The target was a TetR-family transcriptional regulator from Dyadobacter, possibly a single domain of it, and the binder was an 84-residue minibinder. All structures and binding effects described here were computed, not measured in a laboratory.

Target: MSMLRNATRSKILKTALEIVKNDGWPGLSMRRIAEKINYTPPVIYDHFEGKDAIITELTANGFRKLYAAIKKARALSLPAHQRLEAMWKAYWNFAVSNQELYRSMYGVEVSCSAMKEGFHKATEIPGLFGEVIREILPGETASDELVGAKYYMFWSTVHGLIAINLVHKGMSDQINQIVLHEALRAQLAMVNA

Starting binder: GRRDDDDDLEDKREELEYYENKLKRSKELYEEFAEEMERDARGGGSSSLTRFAQRMQLAMAARIIDHTKAAIALLEAEIEELER

The two are predicted to dock like this:
Amino acid sequence: MSMLRNATRSKILKTALEIVKNDGWPGLSMRRIAEKINYTPPVIYDHFEGKDAIITELTANGFRKLYAAIKKARALSLPAHQRLEAMWKAYWNFAVSNQELYRSMYGVEVSCSAMKEGFHKATEIPGLFGEVIREILPGETASDELVGAKYYMFWSTVHGLIAINLVHKGMSDQINQIVLHEALRAQLAMVNA
Amino acid sequence: GRRDDDDDLEDKREELEYYENKLKRSKELYEEFAEEMERDARGGGSSSLTRFAQRMQLAMAARIIDHTKAAIALLEAEIEELER
């Protein structure tokens, strides 16, 4: 059992995330990680082939964290409309609390390995939302196409608001909450229509 | 000083290499995704939710390619300036 290797690997990832949170993705380098934890670059390369491998693993951790947050909101003892709202609020809260990870998950900082993973696992997070949307839609025979369209309606709105805030520093937290609330409320009313 | 300039140049060359590799691989992935989506459409095997999600991933890949091209152009200009 290589507990020391696992501990070192975890320290590298934690340090990389700290650098990214403080300096953004352009500030991340193998040299800076090694410096920060008082190692040499060869030690970092023993664990990761390069910057792309570190970005890929941090991105995977981001998706796991987002999945867990959404799944937790889905499990609330609430009517389906309120669960769907809670799930989108959890998505929003993750994105604003983890802006640089979100950039590596859905923005221009996505690594090539993460793009491939995201494509092949494209339905994992949408599937959580699709399940609840299907509960809300009239009748048992809600079409697969309609569920997909409703998911895309919500995602486009929430992601668009996040993306605006990532590019332009956004609006105040208070204004963002008002806009998110009003947008979700309108869209939830339309799911039943 | 000159040592600082040499460090800056080395850093930018490493970053340029990263983005050049990313551009090549992202173009390859874009074509792979497009081909897989076309094959699945002919086979009728994927759900609407999967098709929407995958189409969004493909659109994001296209944006990444464009952004990477811009980053390369900027880095090339910066490197040229430092080499003068």

The site was mostly helical. Binder helix 1 ran past target Arg31, Asp52 and the stretch from Val108 to Phe119, while helix 2 met that stretch and the surface from Asp144 to Trp155. Each design was compared with the reference, the best design so far, initially the starting binder. All substitutions were in the binder.

## Design 1

E32R/F33L was predicted to be severely damaging. In helix 1, Glu32 had formed a salt bridge with target Lys116, and Phe33 had rested on target Met115, Lys116 and Phe119. No reliable pose emerged, so charge repulsion and lost aromatic surface were only possible causes.

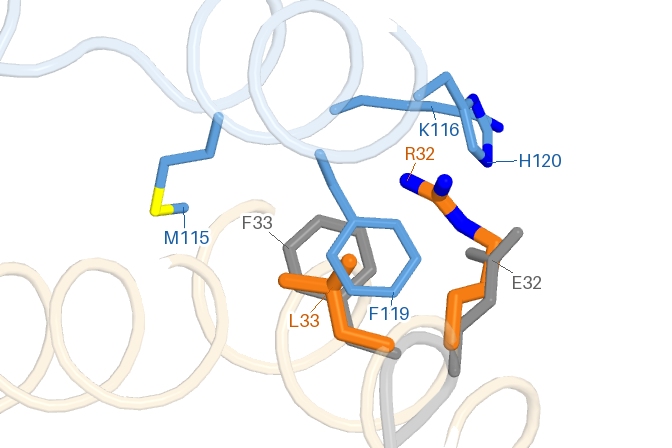
E32R/F33L, laid onto the earlier design's pose, near target Met115, Lys116, Phe119 and His120, with old side chains gray, new ones orange and target residues blue. The close-ups each come from a single predicted structure, whose polar contacts are dashed; the description keeps to bonds found in a majority of the models.

## Design 2

With S48N, computed binding went down. Ser48, in helix 2, had lain against target Asp144 and Glu145, with a backbone hydrogen bond to Asp144. The larger amide may have fitted poorly, although its placement was uncertain.

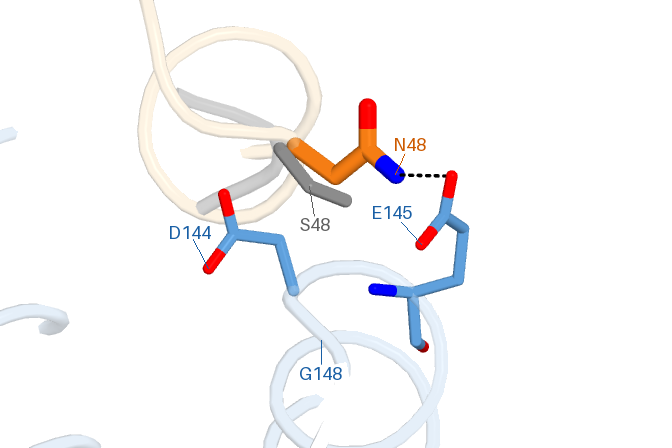
S48N beside target Asp144, Glu145 and Gly148.

## Design 3

S48V decreased predicted affinity. Valine still touched target Asp144 and Glu145, and binder Leu49 gained target Gly148, but the backbone hydrogen bond disappeared. A branched side chain may have been too bulky here.

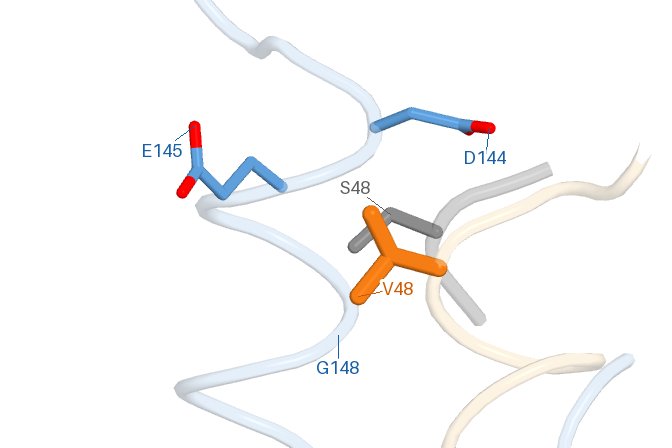
S48V beside target Asp144, Glu145 and Gly148.

## Design 4

E32K/S48T was far inferior by the score and gave no dependable pose. It reversed the charge that had paired with target Lys116 and added a branch near target Asp144. Either could have contributed.

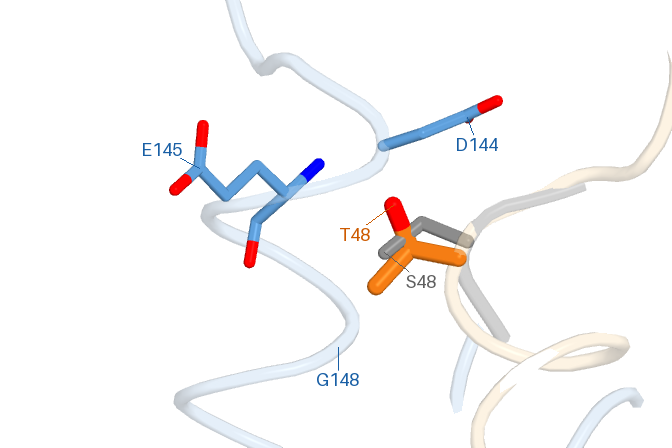
S48T beside target Asp144, Glu145 and Gly148.

## Design 5

For E32A/R63Y, computed binding went down sharply. Alanine could not form the salt bridge to target Lys116, while Arg63 in helix 2 had only grazed target Tyr106 and Val108. With the pose unresolved, the effect of the tyrosine was unknown.

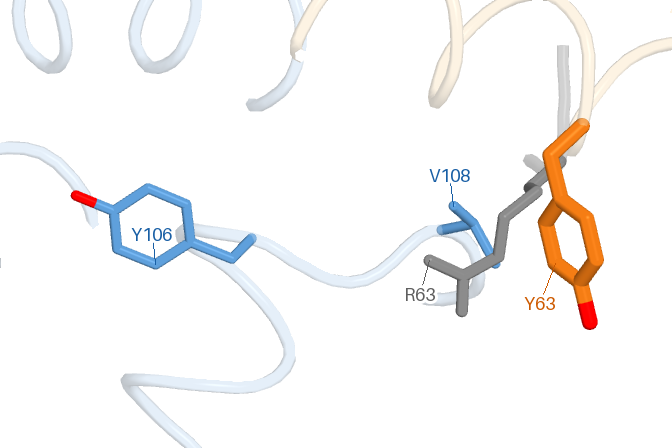
R63Y near target Tyr106 and Val108.

## Design 6

K22M/R25Q was predicted to be damaging. In helix 1, Lys22 had hydrogen-bonded to the backbone of target Val108 and Val110, and Arg25 had leaned on target Cys112. Methionine cannot donate such bonds and glutamine has less reach than arginine, but no trustworthy pose confirmed either explanation.

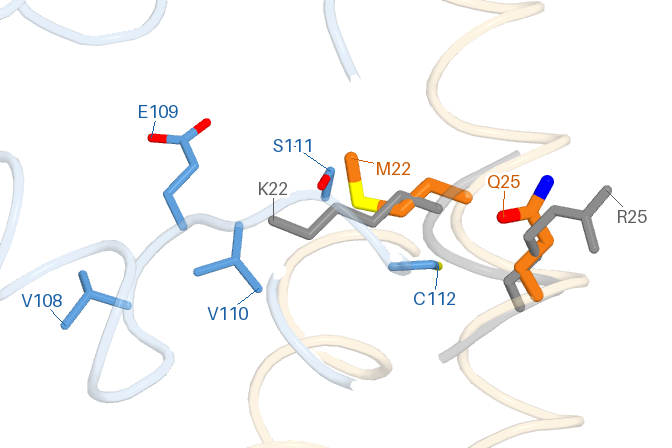
K22M/R25Q along target Val108 to Cys112.

## Design 7

Predicted affinity decreased with F33Y. The substitution added only a hydroxyl to the ring that had covered target Met115, Lys116 and Phe119. The pose was uncertain, but this largely nonpolar patch may have offered little room or no partner for it.

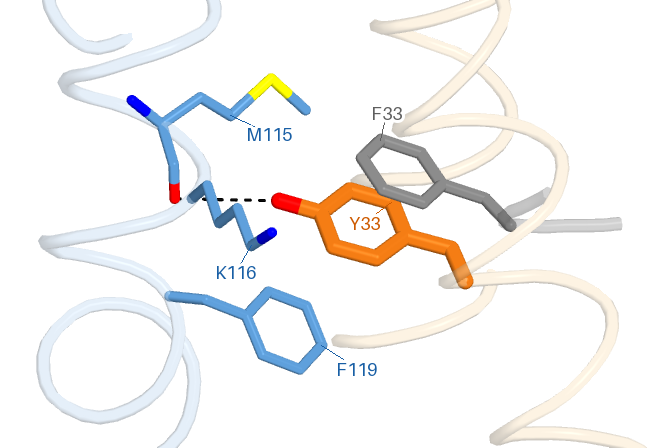
F33Y beside target Met115, Lys116 and Phe119.

## Design 8

F33G/E36F lowered computed binding greatly, leaving no credible pose. Both original residues had touched target Phe119. Glycine removed the ring at 33 and tends to destabilize helices, and a new ring one turn along apparently did not compensate.

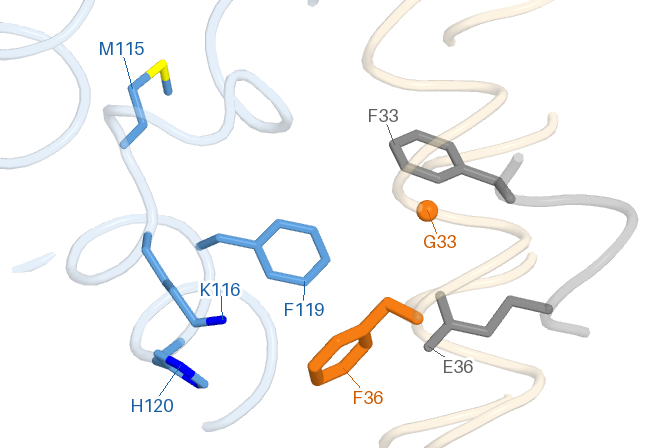
F33G/E36F near target Met115, Lys116, Phe119 and His120.

## Design 9

E14D/E32Q was inferior by the score. Position 14 had no stable target contact before or after. Neutral Gln32 lost the pairing with target Lys116, and binder Asp11 lost its salt bridge to target Arg31, suggesting a looser hold by helix 1.

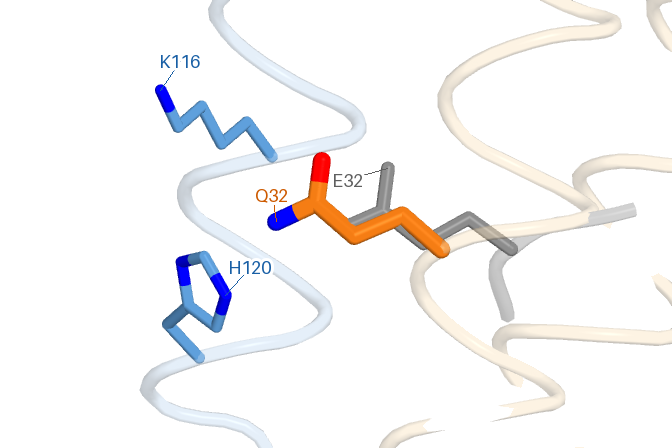
E32Q near target Lys116 and His120.

## Design 10

S48A/Q57Y was predicted to be highly advantageous and became the reference. In helix 2, Gln57 had touched target Gly118 and Phe119; tyrosine kept these and reached Met115 and Ala122. Binder Met60 gained target Val110 and Met115, and binder Ala61 also met Met115. Ala48 retained only target Glu145, and binder Thr50 left target Thr123. Fuller nonpolar packing around the ring was a plausible cause, but neither substitution was tested alone.

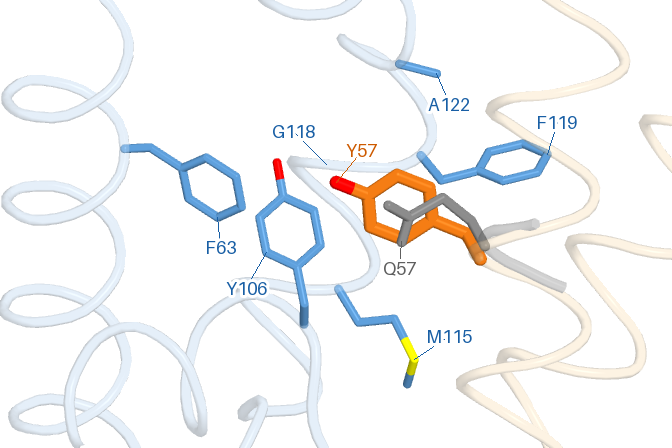
Q57Y among target Phe63, Tyr106, Met115, Gly118, Phe119 and Ala122.

## Design 11

M37L caused a large decrease in predicted affinity. Leucine contacted target Phe119 from helix 1, as methionine had, and binder Ile64 gained target Val110. These contacts did not explain the loss.

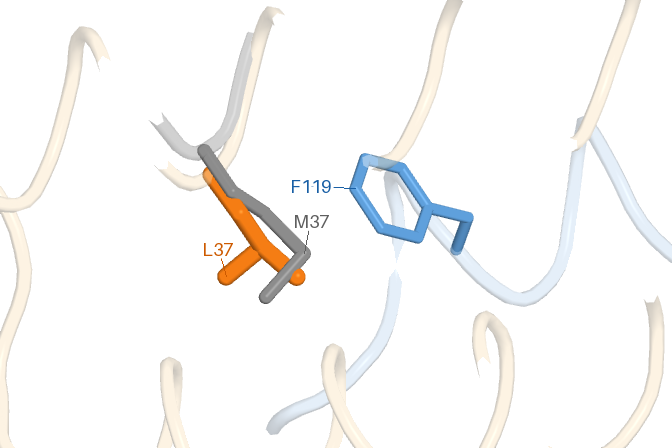
M37L beside target Phe119.

## Design 12

With E32K alone, computed binding fell steeply. The salt bridge gave way to a positive charge close to target Lys116. New contacts from binder Thr50 to target Thr123 and binder Ile64 to target Val110 did not offset this. Every design lacking Glu32 had fared worse, consistent with a need for negative charge there.

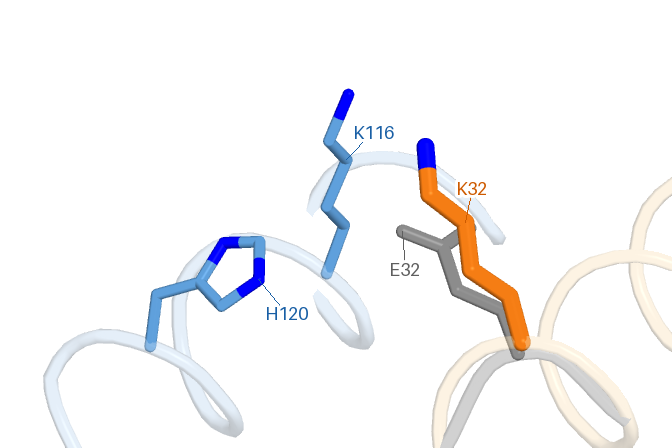
E32K near target Lys116 and His120.

## Design 13

A48I was predicted to be damaging. Isoleucine added target Gly148 to the Glu145 contact, but binder Phe52 lost target Ala149 and binder Met60 lost target Met115. As with asparagine and valine, extra bulk may have disturbed the seating of helix 2.

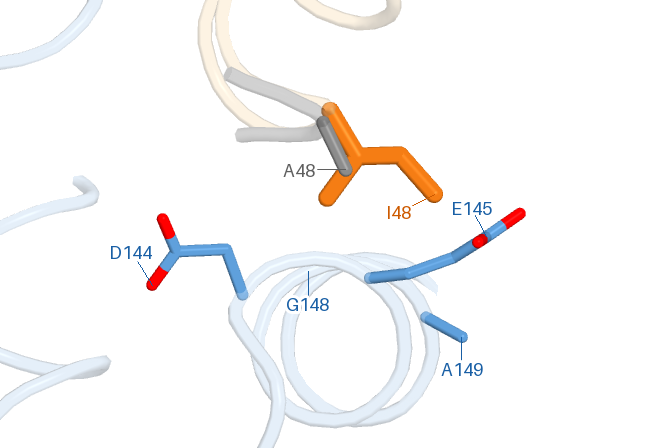
A48I beside target Asp144, Glu145, Gly148 and Ala149.

## Design 14

A61V was predicted to be tolerated, with essentially no change, and was not carried forward. Position 61, in helix 2, stayed on target Met115. Binder Tyr57 gained a hydrogen bond to the Met115 backbone and binder Ile64 reached target Val110, while binder Tyr18 and Met60 lost target Asp52 and Met115, respectively. Gains and losses seemed to cancel.

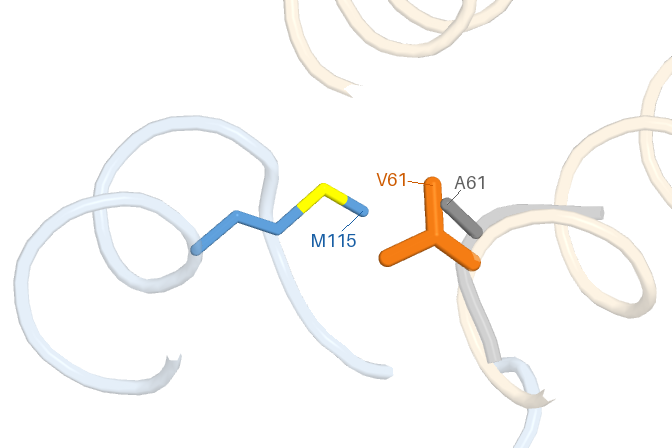
A61V beside target Met115.

## Design 15

Predicted affinity increased with I64V, which became the reference. The shorter side chain kept its contacts with target Val108 and Met115. Further along helix 2, Phe52 exchanged target Gly148 and Ala149 for Tyr151 and Trp155. Removing a methyl group may have let the helix settle into better aromatic packing.

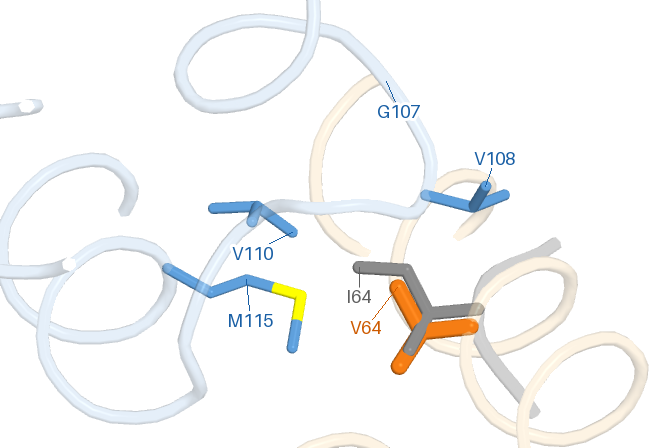
I64V beside target Gly107, Val108, Val110 and Met115.

## Design 16

L49Y/A53D was much inferior by the score. Leu49 had touched target Pro126, Gly148 and Tyr151, whereas tyrosine kept only Gly148. Asp53 traded packing against target Ala122 for a hydrogen bond to Tyr152. Binder Phe52 lost target Tyr151 and Trp155, and binder Ala48 lost a backbone hydrogen bond to target Asp144 that the reference had regained. Added bulk and charge probably displaced this end of helix 2.

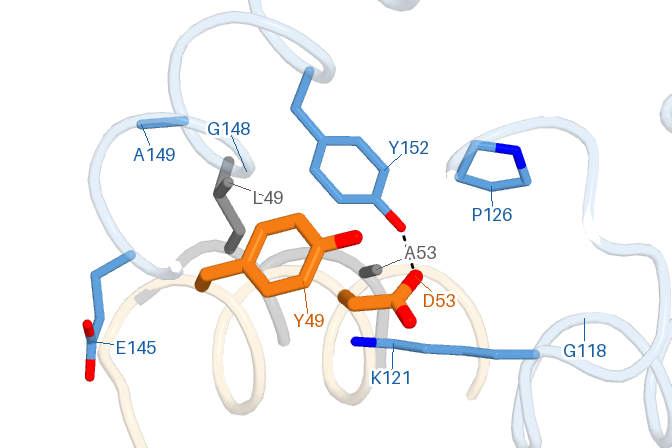
L49Y/A53D, with the old binder laid onto the new pose, near target Gly118, Lys121, Pro126, Glu145, Gly148, Ala149 and Tyr152.

## Design 17

Computed binding went down with F52L/Y57R. Leu52 kept target Tyr151 and Tyr152 but lost Trp155, and Arg57 kept target Phe119 but lost Met115 and Gly118. Binder Ala53 gained Phe119, while binder Phe33 and Glu36 lost it and binder Leu29 left Met115. Removing the rings appeared to thin the packing of both helices.

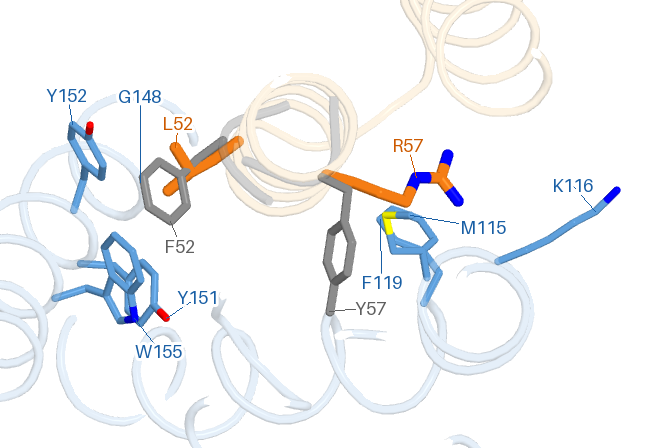
F52L/Y57R among target Met115, Lys116, Phe119, Gly148, Tyr151, Tyr152 and Trp155.

## Design 18

D11Q/F33V markedly decreased predicted affinity. Gln11 lost the salt bridges that Asp11 had made with target Arg31 and Arg32, and Val33 held target Phe119 without Met115 or Lys116. Binder Tyr18 left target Lys51 and Asp52, and binder Lys22 lost its bond to target Val110. Helix 1 seemed to loosen, despite new helix 2 contacts with target Val147, Gly148 and Ala149.

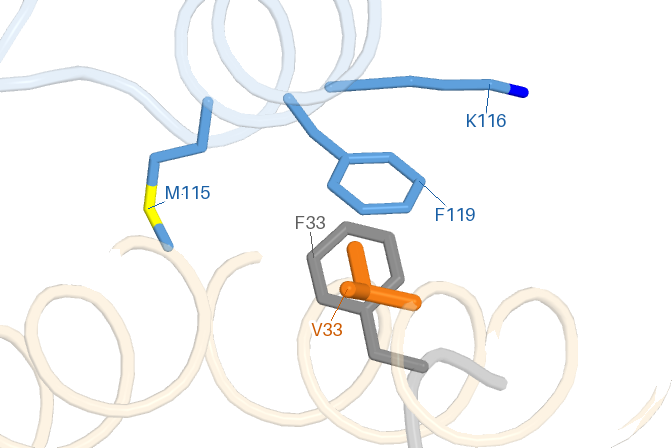
F33V beside target Met115, Lys116 and Phe119.

## What the predictions favored

Design 15, carrying S48A/Q57Y/I64V, was the best overall. It had a confidently modelled interface and far stronger predicted binding than the starting binder.

Final binder: GRRDDDDDLEDKREELEYYENKLKRSKELYEEFAEEMERDARGGGSSALTRFAQRMYLAMAARVIDHTKAAIALLEAEIEELER

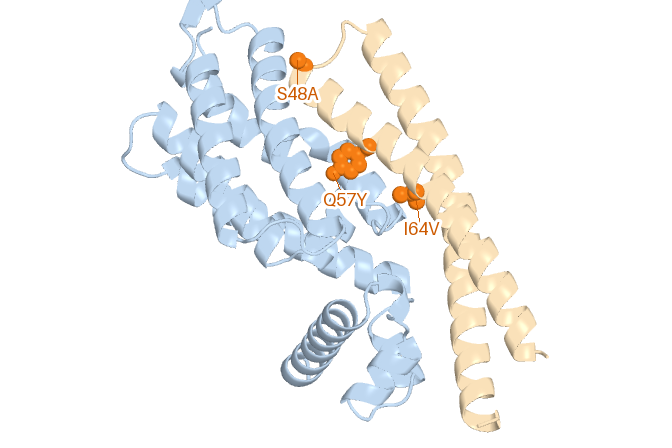
The final complex, with the target pale blue, the binder pale orange and side chains that differ from the start as orange spheres.

The predictions favored a nonpolar center around target Met115 and Phe119, covered by binder Phe33, Met37 and Tyr57. Along helix 2, they favored a small residue at 48, valine over isoleucine at 64, and either alanine or valine at 61. Leu49, Phe52 and Ala53 suited the surface formed by target Ala122, Pro126, Tyr151, Tyr152 and Trp155. On helix 1, they favored acids at 32 and 11, facing target Lys116 and Arg31/Arg32, and a hydrogen-bond donor at 22 for the target loop. The evidence for positions 11, 22, 49, 52, 53 and 57 came only from paired substitutions.

The predictions argued against a positive charge at 32, bulk at 48, and added bulk and charge at 49 and 53 together. Even the conservative substitutions F33Y and M37L lowered computed binding, suggesting that the region around target Phe119 required a close match in shape as well as nonpolar character.